# Side-chain substitutions in a minibinder against a Chloroflexota ester cyclase

Target, an ester cyclase from Chloroflexota (possibly a single domain): MSNQQYKTIVRRVNEEAFSADGDLSVIDEFVAADLVDHTAPPHLQHGNASLKELALIWRRAFPDLKVTVHDIVAEDDLVVIAWSGGGTHLGELMGIPPTGKSGWMSGITFNRMQDGRIVERWGNNDQVGLFIQLGLMPAPAAG

Starting minibinder, 92 residues: GRGNAYSFLLPLFKNYFELSGSPFDPDSKREFIELLAKIVEAVNKGEPVDREDYERFRRIADEFLRADPHMRAFYGDILDYFLAYAERYVPR

Computed backbone of the complex, before any changes:
């Protein structure tokens, strides 16, 4: 499978799963049943069913959620995306009551591919930036 | 400051401890939450944070983050930010 085909798969999975109007079935098609997701909470790190649940948590917290992949590179079995996503915080997020505020988060996610499926995910995101925008944490600047 | 900044940490960590397979015993989790609540309340009222409460909380938080790499990955930066903010309310 070509690097361009891998890029297409990874873009589709991330944009469809984590956008409120996206097709969640892409996870069944393109994410391995034995997925390891190092970026997820411990109880959601294993299996494509866990990734689907994680997507639903974010969609419910942000009913207008939209994720956009801005940059994508592939080499061998790795596909790396730079993305941003966000919306309006209108539902519970990991115990946090809705704030009613809007926010966006950026991130970089590594995806390991095997047989046309994502088998492993890891990366980082700017969760502090999101929480500041939601009014949950004060901005770092004084005055 | 005054307000409810960082108040979200209480439901956040209660939810995390309930749902995760964290390695921490119930007494340690309870103490973490109790100290967190005291410090958040003091900070939000603009009142002094008790030095012994702050240092005890900091030690527990450091132990949790060392023992649970996932907690470090997801919530380490948020806790570090909070500890730095709360330290400003600890008398010199």
């Amino acid at each position: 499978m070509s690097n361009q085909q891998y890029k297409t798969i990874v873009r589709r999975v991330n944009e469809e799963a984590f956008s409120a109007d996206g097709d969640l079935s892409v996870i069944d098609e393109f994410v391995a049943a034995d997925l390891v997701d190092h970026t997820a909470p411990p109880h959601l790190q294993h299996g494509n069913a866990s990734l689907k649940e994680l997507a639903l948590i974010w969609r419910r917290a942000f009913p207008d959620l939209k994720v956009t992949v801005h940059d994508i590179v592939a080499e061998d079995d790795l596909v790396v995306i730079a993305w941003s996503g966000g919306g309006t915080h209108l539902g519970e997020l990991m115990g946090i009551p809705p704030t009613g505020k809007s926010g966006w988060m950026s991130g970089i996610t590594f995806n390991r591919m095997q047989d046309g499926r994502i088998v492993e995910r890891w990366g980082n995101n700017d969760q502090v930036g999101l929480f500041i925008q939601l009014g949950l944490m004060p901005a770092p600047a004084a005055g | 400051g005054r307000g409810n900044a960082y108040s979200f940490l209480l439901p956040l960590f209660k939810n995390y401890f309930e749902l995760s397979g964290s390695p921490f015993d119930p007494d340690s989790k309870r103490e973490f939450i109790e100290l967190l609540a005291k410090i958040v309340e003091a900070v939000n009222k603009g009142e002094p944070v008790d030095r012994e409460d702050y240092e005890r909380f900091r030690r527990i938080a450091d132990e949790f983050l060392r023992a649970d790499p996932h907690m470090r990955a997801f919530y380490g930066d948020i806790l570090d930010y909070f500890l730095a903010y709360a330290e400003r309310y600890v008398p010199r």

The site was largely hydrophobic, comprising the target's T39–Q45 and M94–P97 loops, a helix carrying Q127, V128, F131 and I132, and the G135–P140 tail. The binder covered it with its N-terminal loop and helices 1 and 4. All structures and outcomes here came from a prediction model rather than from measurement, so real binding may differ.

Each variant was compared with the parent sequence, meaning the best design up to that point.

## Helix 1 and the contacts along the target's tail

F8Y/L12G/N15T/Y75E ranked far lower than the starting design, and the model could not place it reliably. In the parent, F8 lay against target I96, F131, L136 and M137, L12 met I96, and N15 hydrogen-bonded to the M94 backbone. Y75 had no consistent partner. Adding a hydroxyl to that greasy patch while putting glycine in the helix may have been costly, but the effects could not be separated.

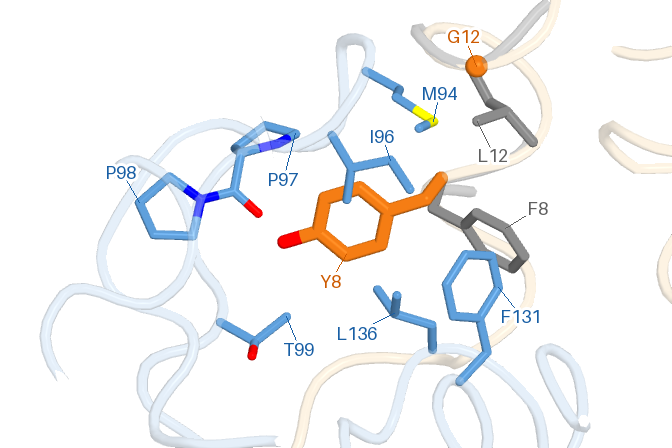
F8Y and L12G overlaid on the parent's pose near target M94, I96, F131 and L136, with old side chains gray, new ones orange and target residues blue. In every panel, a dashed line is a polar contact in that particular model; the text counts only contacts that most of the models share.

L12V alone was a poorer predicted binder. Valine still reached target I96, but binder N15 lost its packing against M94 and G95. The shorter, β-branched side chain probably supported this stretch of helix less well than leucine.

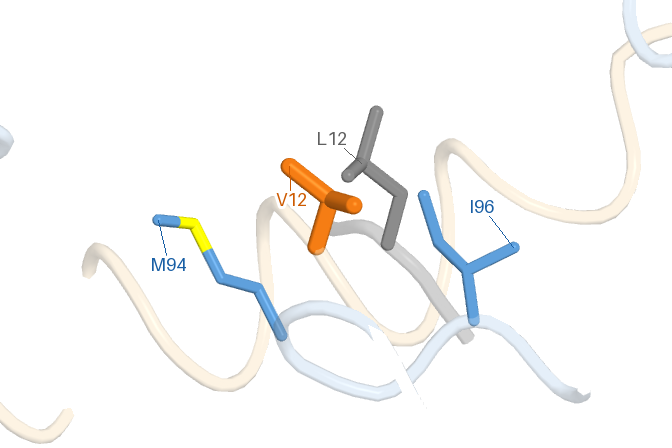
L12V beside target M94 and I96.

Y6K/Y81H was far less likely to bind, by the model, and yielded no dependable pose. Y6 had made a backbone-to-backbone hydrogen bond with target L136 and rested on M137 and P138, while Y81 on helix 4 had covered V128 and M137. More polar side chains plausibly suited these nonpolar partners badly.

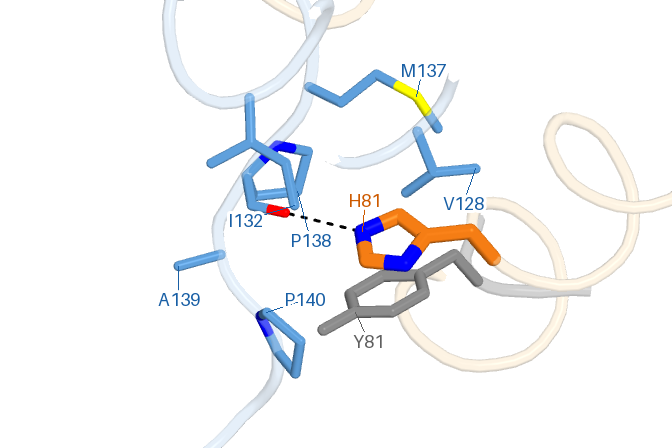
Y81H near target V128, I132, M137 and P138.

Y16F ranked about level with the parent and was not kept. Either ring lay against target P42, and binder P11 picked up a contact with G95. The hydroxyl appeared dispensable in this background.

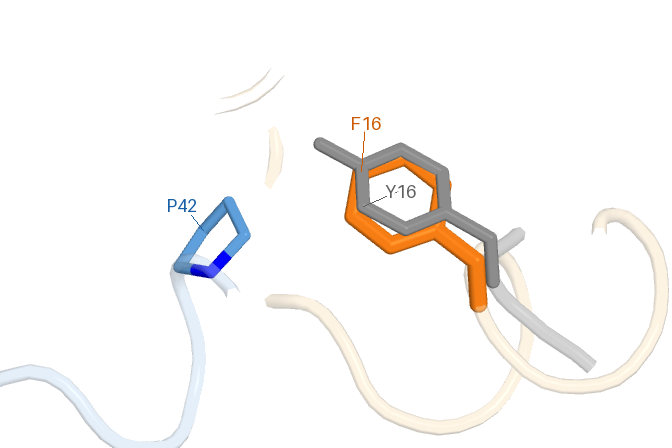
Y16F next to target P42.

Y6I/I78L underperformed badly in silico, with no reliable placement. It removed the ring beside target M137 and P138 and reshaped the helix 4 side chain that had touched F131 and M137. Both replacements were hydrophobic, which suggested that shape mattered at one or both positions.

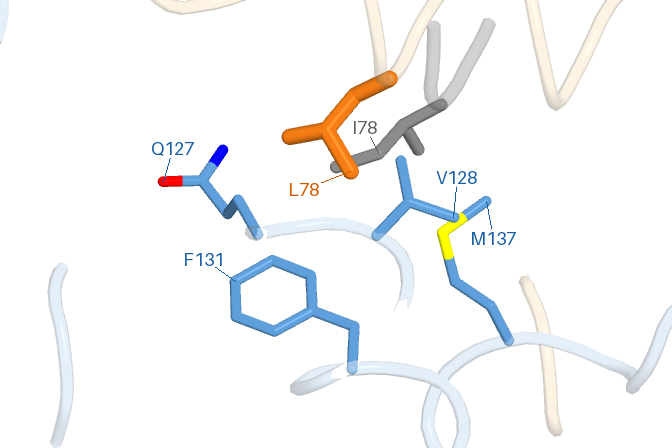
I78L among target Q127, V128, F131 and M137.

A5S ranked lower. Alanine and serine both only grazed target L136 and P138, so the contacts did not explain the drop.

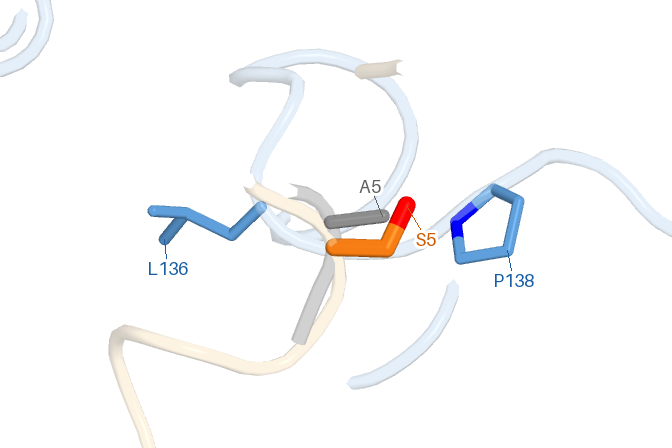
A5S near target L136 and P138.

## Around the target's P41–P42 loop

F74M was a better predicted binder and became the parent. F74, on helix 4, had contacted target A40 and P41, with a backbone hydrogen bond to Q127. Methionine gave up A40 and kept the rest. With no new partner to account for the gain, one possibility was that a flexible chain fitted here more easily than a rigid ring.

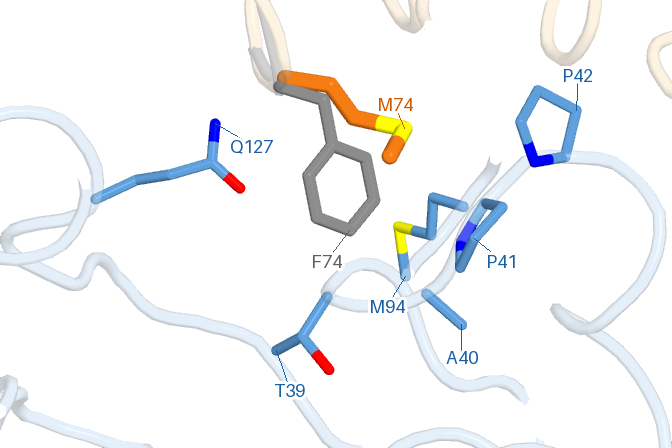
F74M near target A40, P41 and Q127.

F8V/P11Q/Y16W/H70T ranked far below this new parent and had no trustworthy pose. It shrank F8 in its hydrophobic patch, replaced the proline touching target G95, enlarged the ring on P42, and altered the residue that hydrogen-bonded to Q45. Any of these could have contributed.

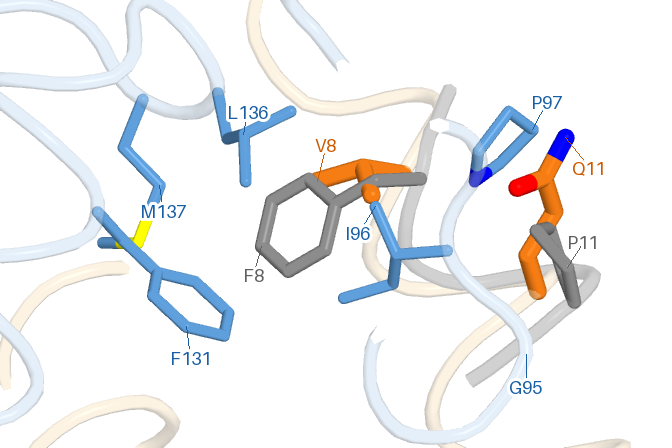
F8V and P11Q near target G95, I96, F131 and L136.

Y16L was a much poorer predicted binder. Leucine only brushed target P42, and binder S20 and H70 lost that proline too, with H70 now reaching target H38 and binder M71 meeting P42. Aromatic rings stack well on proline, so a flat face at position 16 probably held this region in register.

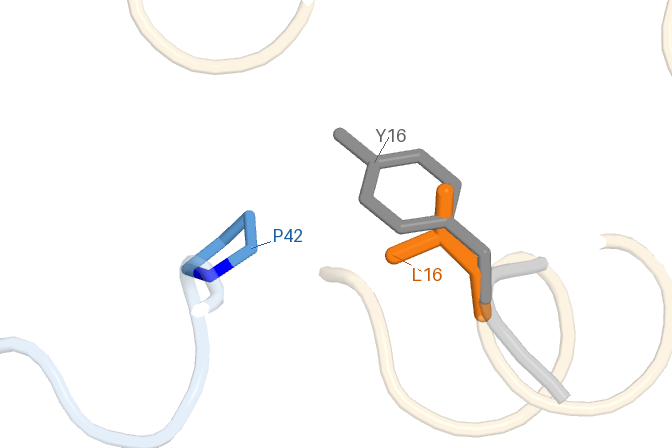
Y16L beside target P42.

S20G/M74Q performed about the same in silico, so the parent stayed. Glycine gave up the contact with target P42. Glutamine traded packing on P41 for a hydrogen bond to the T39 backbone and retained the backbone bond to Q127. Position 74 apparently tolerated a flexible polar chain, although the two effects might have offset each other.

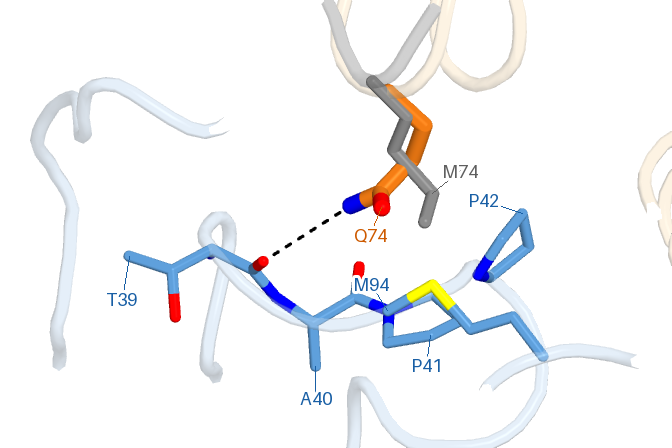
M74Q near target T39, A40 and P41.

N15Y/H70D outperformed the parent in silico, and both substitutions were carried forward. Y15 lay on target M94 and G95 as asparagine had, and D70 preserved the P42 contact and the hydrogen bond to Q45, while binder S20 slipped off P42. Tyrosine may have covered the loop more fully, or the carboxylate may have been a better acceptor for Q45, but neither was tested alone.

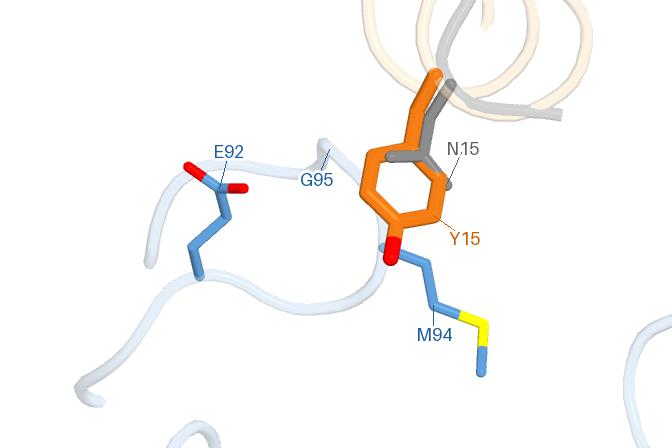
N15Y beside target E92, M94 and G95.

## The binder's N-terminal loop and helix 1

Y6R/I78M was far less likely to bind, by the model, which found no convincing pose. Arginine put a charge where the ring had met target M137 and P138, and methionine replaced the branched side chain against Q127 and F131. Like the earlier pairs, it was consistent with a need for a ring at position 6, without isolating that effect.

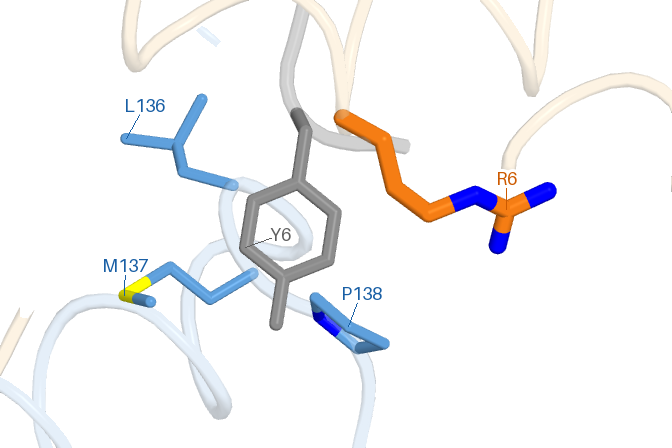
Y6R near target L136, M137 and P138.

F8K/P11Q ranked much lower. K8 still reached target I96 and L136 but lost F131 and M137, while Q11, like proline, only skimmed the M94–P97 loop. New contacts from binder L12 to F131, and from Y81 to I132 and the P138 backbone, did not compensate. A charge replacing the ring in this hydrophobic patch was the likelier cause.

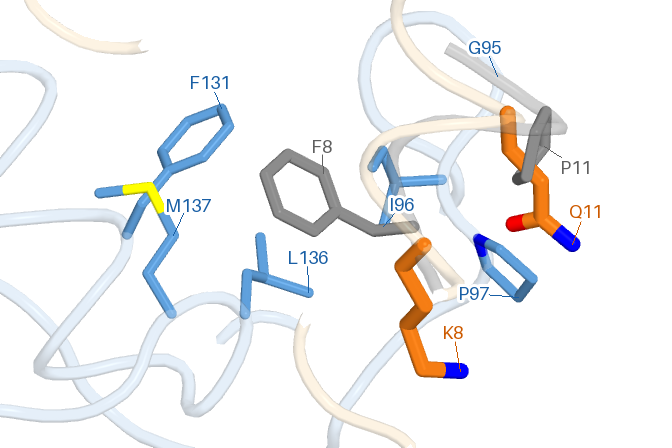
F8K and P11Q near target I96, P97, F131 and M137.

A5F/L19Y/M74D/D77M underperformed heavily in silico and adopted a different pose. F5, in place of an alanine at the edge of the site, sat among target W58, L93, M94, I96, Q127 and F131. Position 19 lost H43, D74 moved from P41 to P138, and M77 met L136 where aspartate had grazed V128. With the whole binder repositioned, these contacts said little about any single substitution.

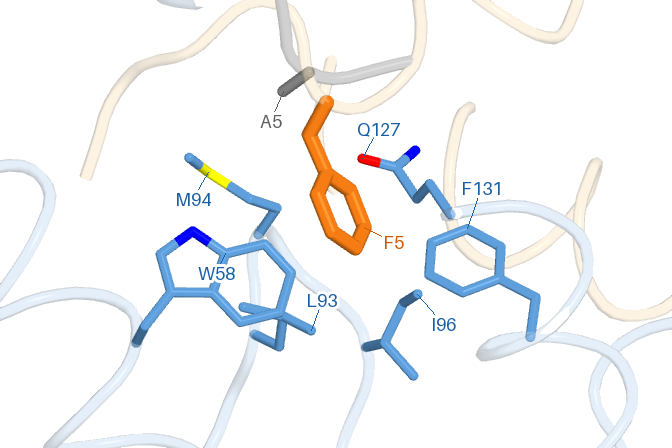
A5F among target W58, L93, M94, I96 and F131, with the parent overlaid on the variant's pose.

P11L/Y16F was a far poorer predicted binder. L11 gained a firmer contact with target P97, and F16 stayed on P42. However, binder L12 lost I96, Y15 lost G95 and D70 lost P42, despite added contacts from M74 and Y81. Leucine may have displaced helix 1 from the target's loop.

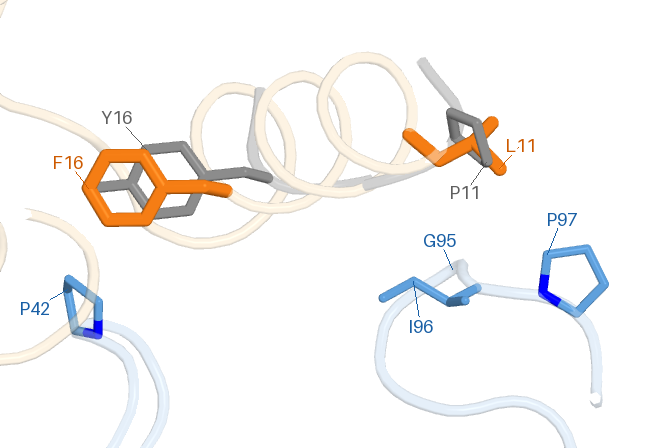
P11L and Y16F near target P42, G95, I96 and P97.

Y16F by itself ranked lower this time. F16 no longer held steadily to target P42, although binder P11 again gained G95. A substitution that had been neutral in the starting design thus carried a cost after F74M and N15Y/H70D. The drop was smaller than with P11L included, suggesting that P11L had added its own penalty.

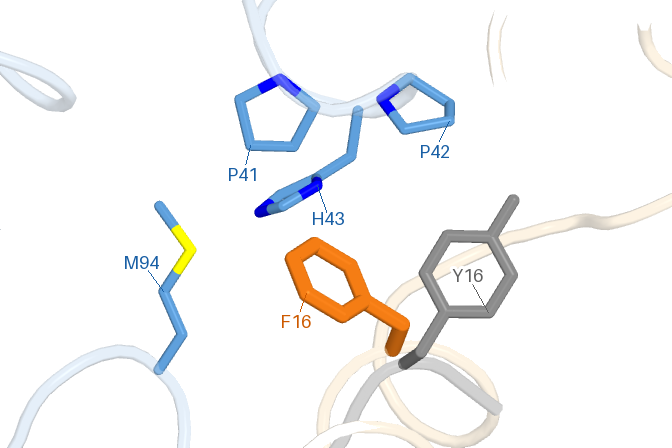
Y16F near target P41, P42, H43 and M94.

A5F/Y6F/L19H/Y75H was more likely to bind, by the model, and all four substitutions were kept. F5 now lay along target G135, M137 and P138, a fuller contact than alanine had made. F6 preserved tyrosine's packing and backbone bond to L136, H19 stayed on H43, and H75 had no steady partner where tyrosine had grazed M94 and Q127.

Elsewhere, binder P11 gained G95, Y81 gained I132 and a hydrogen bond to the P138 backbone, and M74 lost its bond to Q127. Better coverage of the tail was a plausible explanation, but A5F had also appeared in a much poorer variant and could not take the credit alone.

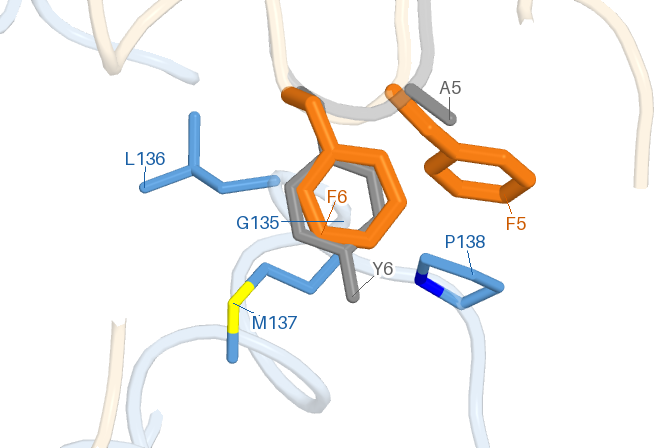
Y6F and A5F along target G135, L136, M137 and P138.

## The whole interface

That variant was the best overall. Carrying A5F/Y6F/N15Y/L19H/H70D/F74M/Y75H, it ranked far higher than the start and had a confidently predicted interface.

Final sequence: GRGNFFSFLLPLFKYYFEHSGSPFDPDSKREFIELLAKIVEAVNKGEPVDREDYERFRRIADEFLRADPDMRAMHGDILDYFLAYAERYVPR

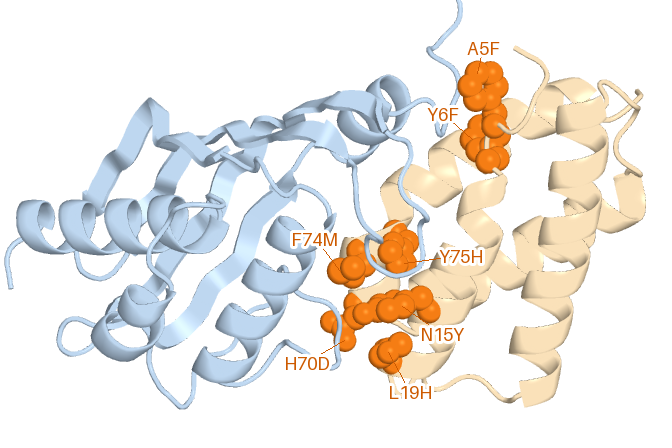
The final complex, with the target pale blue, the binder pale orange and side chains that differ from the start as orange spheres.

The predictions favored aromatic coverage of the target's hydrophobic tail and the neighboring helix: rings at binder positions 5 and 6 along G135–P138, F8 against I96, F131, L136 and M137, and Y81 and Y85 near P138, with I78 on F131. Variants with charged or nonaromatic residues at 6 or 8, tyrosine at 8, or replacements at 78 or 81 all ranked far lower, though each carried other substitutions.

Along the M94–P97 loop, the model preferred P11, leucine over valine at 12, and Y15 as introduced with D70. At the P42 loop, it favored tyrosine at 16, a hydrogen-bonding partner for Q45 at 70, and a flexible, uncharged chain such as methionine at 74. The clearest single substitutions to avoid were Y16L, L12V and A5S, along with Y16F in the later background.